User: The target is beta-lactamase: MKLAENLYVYEWTNYFENNCNSFFIGGTVGALVDPGLSAHLPDLLKRMSKDGIRKEDIQFVINTHSHPDHYEASALFDSSQVKIALSEIELEFMKGPGAYLYQLFGLKAPVVDVNLPLKEGEVQLGRETFQISIVPGHSPGSIGLYWPAKKALFPGDVIFQMNVGRSDFPGGDSKLLKESIRSLSKLDVEYLLPGHMGMVTGRANVKKNFEKVIEGIFPYL
The starting minibinder is: MEAEEILEFAKNTAIDAIYTLFYLVKNKGKPPKWIDPEIAEELLERAKKLLEEVEDILKSGDEKKFDRNHKRLSKEFKKLQKEVYKLFKR

Predicted complex (target, then binder):
């Protein structure tokens, strides 16, 4: 579903099946953010095709972190055709404890040729500049992907609509999660596009969401 | 927090609990040994009931329903959240 010019949202609303929200950034970029589980990629591609987006339009697959419900389907993209991104820290995490959640879900850790390792700072995708923040707490190498031109933040599973990600899986840290959320709250965000739950749109609504999460949830983390 | 915001927290806590518990208990075979399957099943059923009730109230758009229910449901979601977190601690 088109949310704004060159910004598409594919919300996952079947709570009895594991998966994530996925996003497509069109125009000169051609980026799929968080492709989800491999079992659900055919459905995602079908939904994208209804918006006129074909698999060959995908030039980048950008993973906010390595948990199965965000990252597994990256293995289904040809790295000779597509740039597949994951943070350097999350790549190291996947060499050890990061594979454990795959086992918990009855999955094998995927073999993915990550040919665009990410680190803190700016990255050029097509003619657009994005900002990468390393935002640990849900996982050690989670990123916030920020698109300044749209004021769109893809926080993965760090912050949701009126909630936060878990910090009790391998590599989780509730203190770091709080620090990461406070850091992201300083961004000027029109579109908060989390890995799960609903979207938050409007600068005042996004600011209020951060404030209510910090006020209402941090005491219990 | 306003009553509607409290209900949104309750909804999202129930969704998180269902997401986490469903695959551990119903579709993924045996849970890890440190997870008590009877407790996980009880929490899953509570999360489903909480989600159903909260969604019905929010869908109504009836502020009087928000006001009547948010305190009770807030207590239920906080208890659910604590119990789910405790289940995953060793």
């Amino acid at each position: 579903m088109k949310l704004a010019e060159n910004l598409y949202v594919y919300e996952w609303t079947n709570y009895f099946e594991n998966n994530c929200n996925s996003f497509f950034i069109g125009g000169t970029v051609g980026a799929l953010v968080d492709p989800g589980l491999s079992a659900h990629l055919p459905d995602l591609l079908k939904r994208m095709s209804k918006d006129g987006i074909r698999k060959e339009d995908i030039q980048f697959v950008i993973n906010t972190h390595s948990h199965p419900d965000h990252y597994e389907a990256s293995a289904l993209f040809d790295s000779s055709q597509v740039k597949i991104a994951l943070s350097e820290i999350e790549l190291e995490f996947m060499k050890g404890p990061g594979a454990y959640l795959y086992q918990l879900f009855g999955l094998k850790a995927p073999v993915v040729d990550v040919n665009l390792p990410l680190k803190e700072g700016e990255v050029q995708l097509g003619r657009e500049t994005f900002q990468i923040s390393i935002v640990p707490g849900h996982s050690p190498g989670s990123i916030g992907l920020y698109w300044p031109a749209k004021k769109a933040l893809f926080p993965g599973d760090v912050i949701f609509q009126m909630n936060v990600g878990r910090s009790d899986f391998p590599g989780g840290d509730s203190k770091l999660l709080k620090e990461s959320i406070r850091s992201l709250s300083k961004l000027d965000v029109e579109y908060l596009l989390p890995g799960h739950m609903g979207m938050v749109t409007g600068r005042a609504n996004v600011k209020k969401n951060f404030e209510k999460v910090i006020e209402g949830i941090f005491p219990y983390l | 927090m306003e009553a509607e915001e409290i209900l949104e927290f309750a909804k999202n806590t129930a969704i998180d609990a269902i997401y986490t518990l469903f695959y551990l208990v119903k579709n993924k075979g045996k849970p890890p040994k440190w997870i008590d399957p009877e407790i996980a099943e009880e929490l899953l059923e509570r999360a489903k009931k909480l989600l159903e009730e909260v969604e019905d109230i929010l869908k109504s758009g009836d502020e009087k329903k928000f006001d009547r229910n948010h305190k009770r449901l807030s207590k239920e979601f906080k208890k659910l959240q604590k119990e789910v977190y405790k289940l995953f601690k060793r």

Model: All structures and outcomes here are computed predictions that no experiment has confirmed.

User: Binder D16, in helix 1, rests against target R166. What does D16E do?

Model: Predicted binding is unchanged, so the starting design remains the template, the best so far. E16 also reaches target M197, but the longer acid brings no evident advantage.

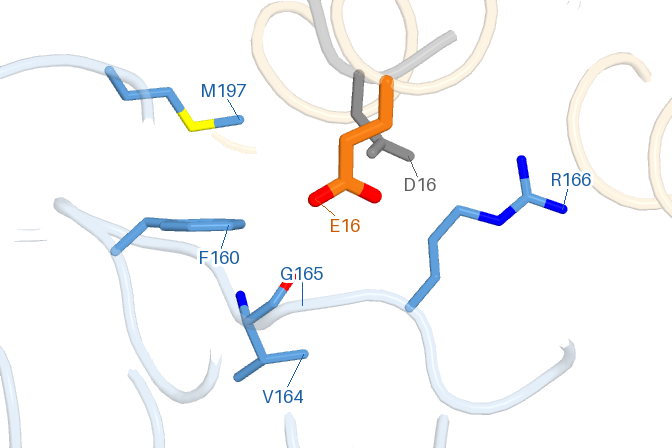
D16E near target R166 and M197, with the old side chain gray, the new one orange and target residues blue. The close-ups each come from a single predicted structure, whose polar contacts are dashed; the description keeps to bonds found in a majority of the models.

User: Binder I15 lies against target Y15. How does I15F fare?

Model: It is a poorer predicted binder and is dropped. The model cannot place it reliably; perhaps the ring is too bulky here.

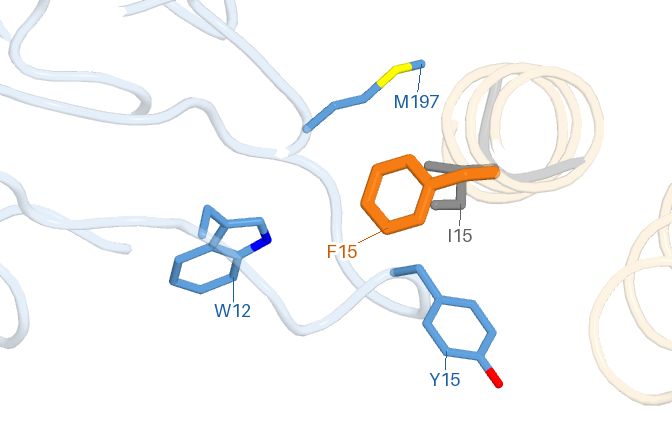
I15F with target W12, Y15 and M197.

User: Binder E5 touches target M162 and salt-bridges to K212, while binder F9 meets target M162 and I217. What about E5Y+F9D?

Model: It scores below the template, with an uncertain placement. Losing a charge pair and putting an acid against hydrophobic residues could both contribute.

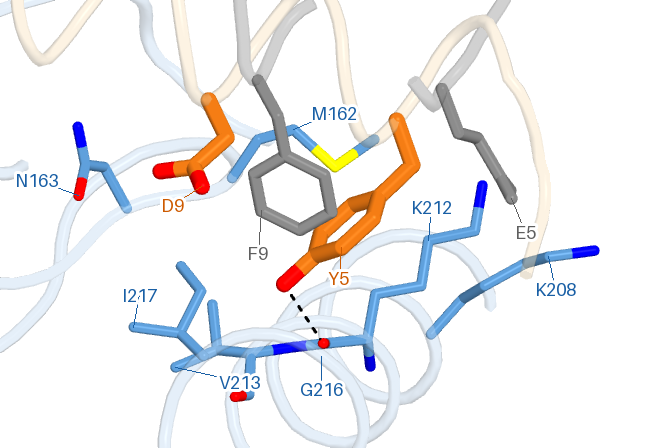
E5Y+F9D with target M162, K212 and I217.

User: In helix 3, binder Y85 leans on target D168. And Y85S?

Model: This is predicted to boost binding and becomes the template. S85 hydrogen-bonds to D168, and binder T13 and T20 gain contacts with target N163 and F169. A small hydroxyl may suit the carboxylate better than a ring does in this design.

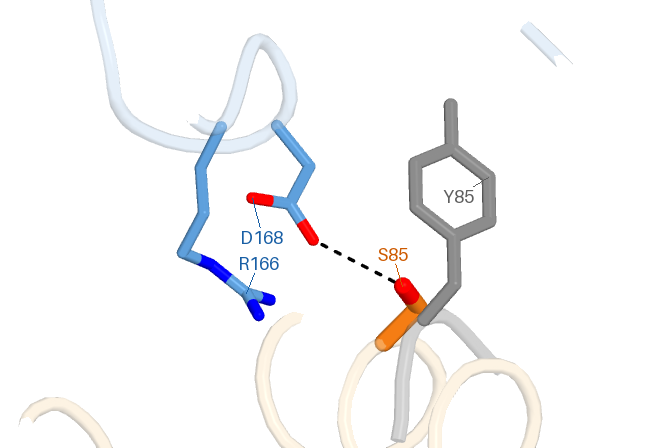
Y85S with target R166 and D168.

User: Neither binder K11 nor F77 has a steady target contact. What comes of K11R+F77V?

Model: It comes out ahead in the prediction, and both mutations are kept. R11 hydrogen-bonds to target Y15, while V77 makes no lasting contact. The new bond may help, but the two effects cannot be separated.

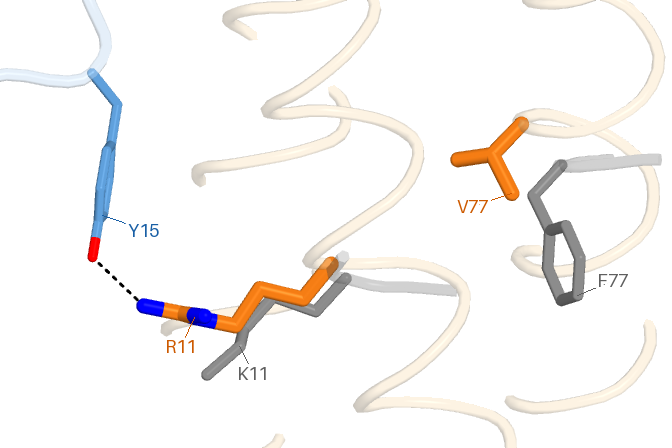
K11R+F77V with target Y15.

User: E5Y+R11V replaces the binder's partners for target K212 and Y15. What happens?

Model: It is a far poorer predicted binder, with no dependable pose, and is discarded. Neither replacement can make the original polar interaction, which may explain the drop.

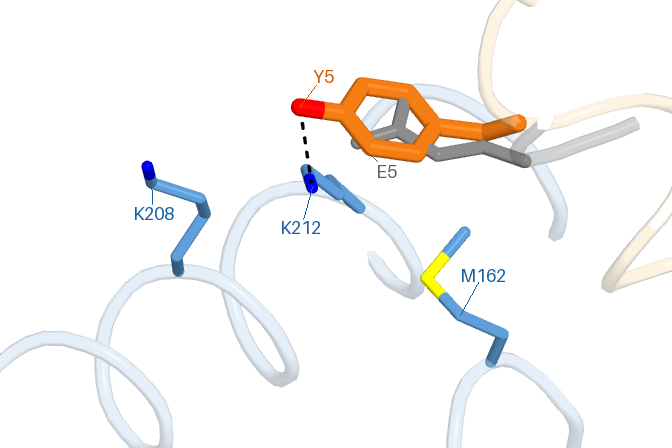
E5Y with target M162, K208 and K212.

User: Binder Y23 contacts target N18, F105 and L107, and loop residue P31 has no steady partner. How about Y23L+P31L?

Model: It scores far above the template and replaces it. L23 keeps N18 and F105, and L31 also reaches F105, as do binder T20 and L24. Enclosing that aromatic ring in a hydrophobic cluster is the likely benefit, though neither mutation is tested alone.

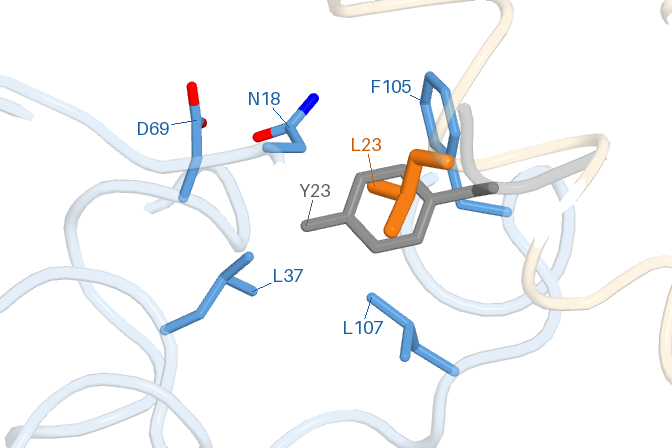
Y23L with target N18, F105 and L107.

User: Binder E5 pairs with target K212, and R11 now only grazes target Q161. What does E5K+R11Y do?

Model: It is computed to be strongly unfavorable, so the template stays. K5 puts a positive charge beside K212, and Y11 just brushes target Y15. Repulsion is plausible, though losing the arginine may also matter.

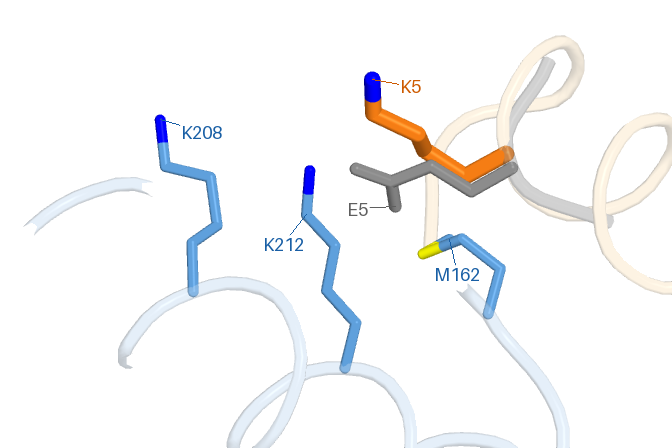
E5K with target M162 and K212.

User: Binder Y19 touches target W12, Y15, N18 and H196, hydrogen-bonding to the W12 backbone. What if it changes along with the K212 partner, in E5Q+Y19L?

Model: The prediction is level, and neither is kept. Q5 touches K212 without a salt bridge, while L19 retains Y15, H196 and a backbone hydrogen bond to N18. Both the charge pair and the tyrosine hydroxyl seem dispensable here.

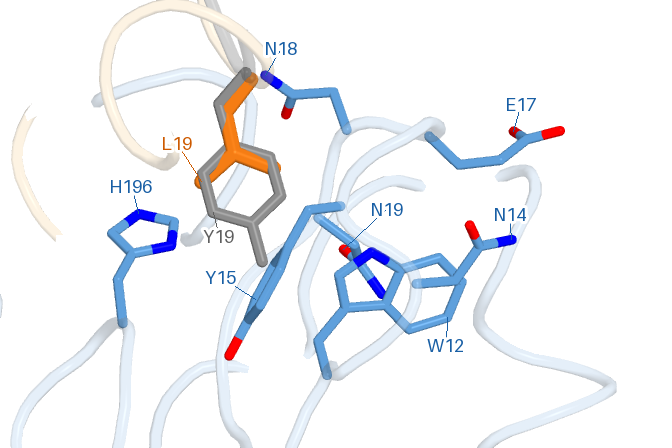
Y19L with target W12, Y15, N18 and H196.

User: Binder L24 sits against target F105, and binder P32 against target Q103 and L104. And L24A+P32F?

Model: It falls far behind in the prediction and is set aside. A24 loses F105, and F32 keeps only L104. Despite new contacts from binder N27 and L31, thinning the cluster or losing proline's rigidity probably costs more.

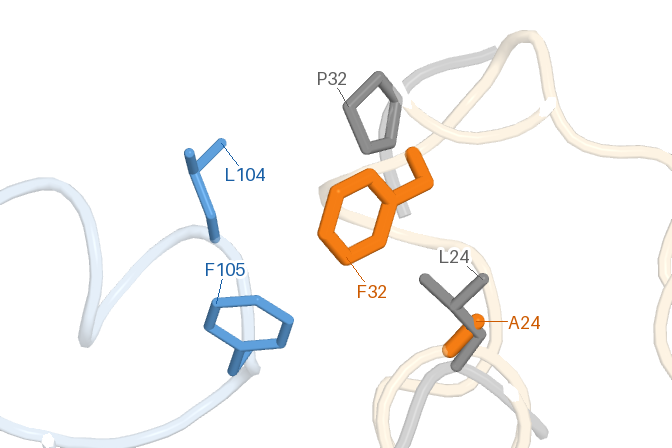
L24A+P32F with target L104 and F105, the old binder laid onto the new pose.

User: Binder T13 hydrogen-bonds to target N163, Y19 sits by target N18 and H196, F22 touches target F16 and E17, and L44 has no steady partner. What about T13N+Y19M+F22A+L44F?

Model: This better predicted binder becomes the template. N13 keeps the N163 bond, M19 lies against target Y15, N18 and H196, and A22 retains only E17. From helix 2, F44 now meets F16. Shrinking residue 22 may make room for that ring, but no mutation can be credited alone.

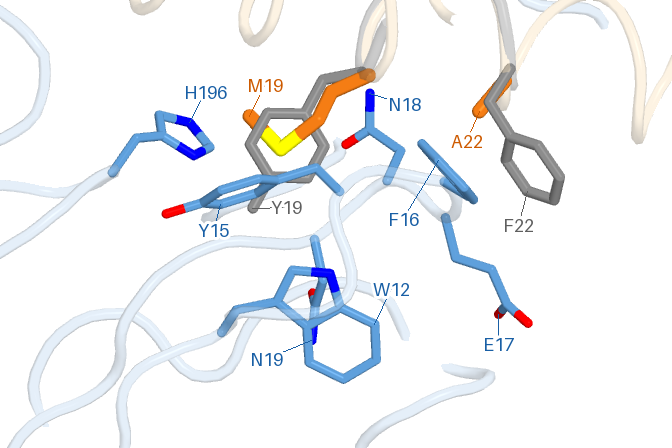
Y19M+F22A with target Y15, F16, E17, N18 and H196.

User: Binder E8 skims target M162, N12 bonds to the target Q161 backbone, M19 lies by target N18, and L24 meets target F105. How does E8D+N12R+M19D+L24F compare?

Model: It roughly ties with the template, which stays. D8 loses contact, R12 keeps the backbone bond, and F24 keeps F105. D19 hydrogen-bonds to N18 but sits near the like-charged target D69, so gains and losses may cancel.

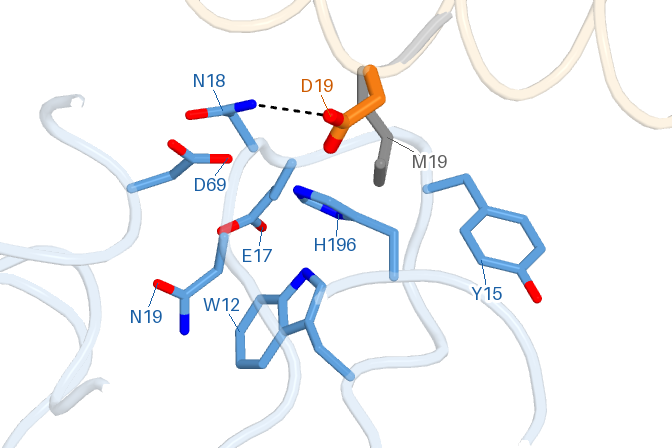
M19D with target N18, D69 and H196.

User: Binder E5 pairs with target K212, R11 brushes target Y15, A22 touches target E17, and S85 bonds to target D168. What of E5D+R11K+A22S+S85Y?

Model: Predicted binding holds steady, and nothing is adopted. D5 preserves the salt bridge, K11 has no steady contact, and S22 adds a bond to the target N18 backbone. Y85 again leans on D168, so serine's earlier advantage may depend on context or be offset here.

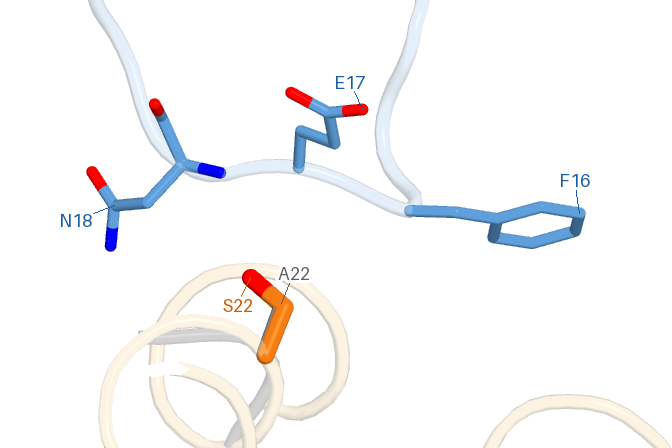
A22S with target F16, E17 and N18.

User: Binder K26 grazes target A39, N27 bonds to the target F105 backbone, and K48 and K78 touch target F16 and Y220, respectively. And K26S+N27T+K48L+K78W?

Model: It scores about even, leaving the template in place. S26 loses contact, T27 keeps the backbone bond, and L48 and W78 keep the lysines' partners. Extra hydrophobicity seems to add little there.

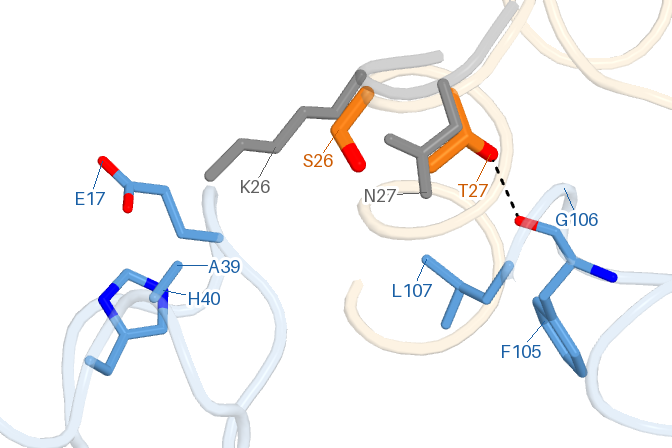
K26S+N27T with target A39, F105 and G106.

User: Binder I18 meets target F16 and I35 meets target L104, while E2 and E38 have no steady contacts. What does E2S+I18V+I35R+E38K do?

Model: It is computed to be neutral and is not kept. V18 still reaches F16, R35 only skims L104, and S2 and K38 stay uninvolved. Position 35 is probably peripheral to the cluster.

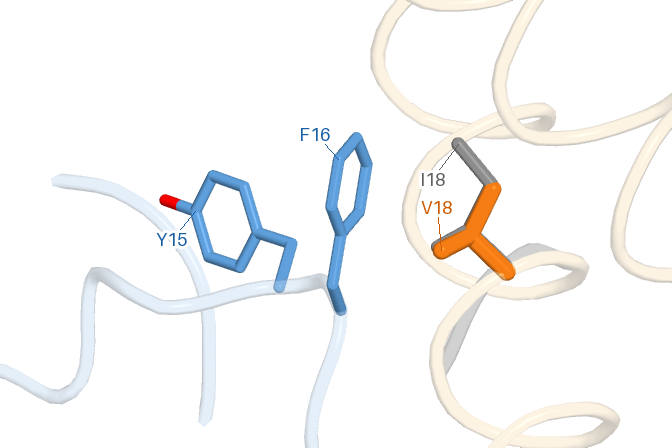
I18V with target Y15 and F16.

User: Binder E8 and K26 only brush target M162 and A39. How about E8Q+K26Y?

Model: The prediction hardly moves, so the template stands. Neither new residue holds a contact, suggesting these positions contribute little.

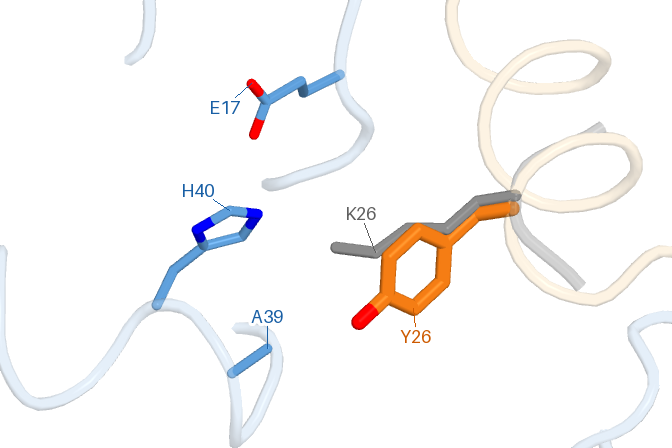
K26Y with target E17, A39 and H40.

User: Binder A22 touches target E17, and F88 nestles against target L104, F105 and F169. What happens with A22V+F88N?

Model: It is predicted to diminish binding sharply and is discarded. The binder shifts, V22 meets target F16, and N88 only grazes target R166 and D168. Losing the ring from a hydrophobic patch is a likely cause, though valine may also disturb the fit.

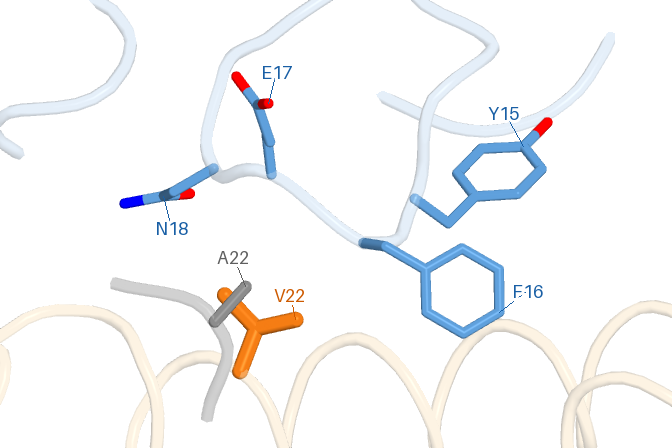
A22V with target Y15, F16, E17 and N18.

User: Binder I15 contacts target Y15 and M197, and I18 contacts target F16. And I15L+I18L?

Model: Predicted binding is about the same, and the template stays. L15 keeps Y15 but loses M197, while L18 touches both Y15 and F16. Similar-sized aliphatic residues appear interchangeable here.

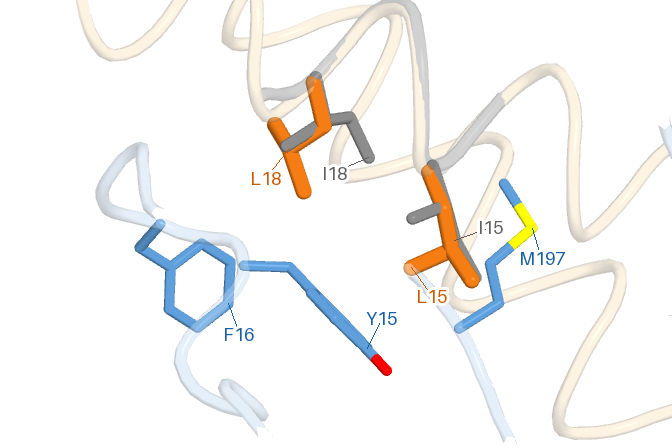
I15L+I18L with target Y15, F16 and M197.

User: Which design is best overall?

Model: The template carrying K11R+T13N+Y19M+F22A+Y23L+P31L+L44F+F77V+Y85S is a far better predicted binder than the start, with a confidently modelled interface.

Its sequence is: MEAEEILEFARNNAIDAIMTLALLVKNKGKLPKWIDPEIAEELFERAKKLLEEVEDILKSGDEKKFDRNHKRLSKEVKKLQKEVSKLFKR

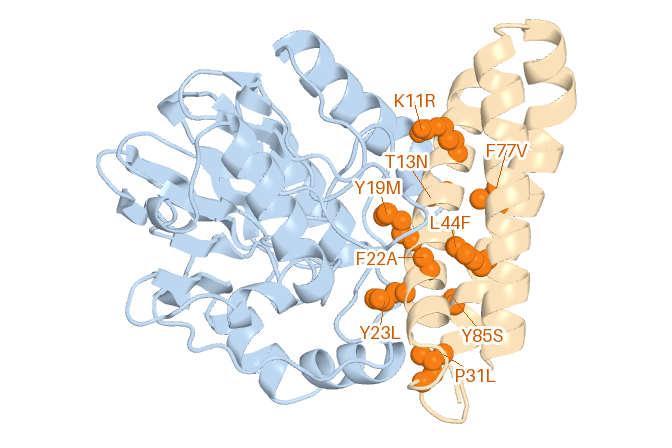
The final complex, with the target pale blue, the binder pale orange and side chains that differ from the start as orange spheres.

User: What does this target want from a binder?

Model: The predictions favor hydrophobic cover around target L104, F105 and F169, supplied by binder L23, L24, L31, P32 and F88. At target Y15 and F16, they favor aliphatic residues at binder positions 15 and 18, with F44 alongside alanine or serine at 22. Position 19 is more permissive.

Polar partners complete the modelled interface: binder N12 and N13 for target Q161 and N163, D16 and T20 for target R166, and N27 for the target F105 backbone. Serine at 85 suits target D168, though not in every context. Position 5, facing target K212, accepts an acid or glutamine, and position 11 arginine or lysine.

The predictions disfavor phenylalanine at 15. They also warn against tyrosine or lysine at 5, an acid at 9, and stripping hydrophobic bulk from 24 or 88, although that evidence comes from combined mutations.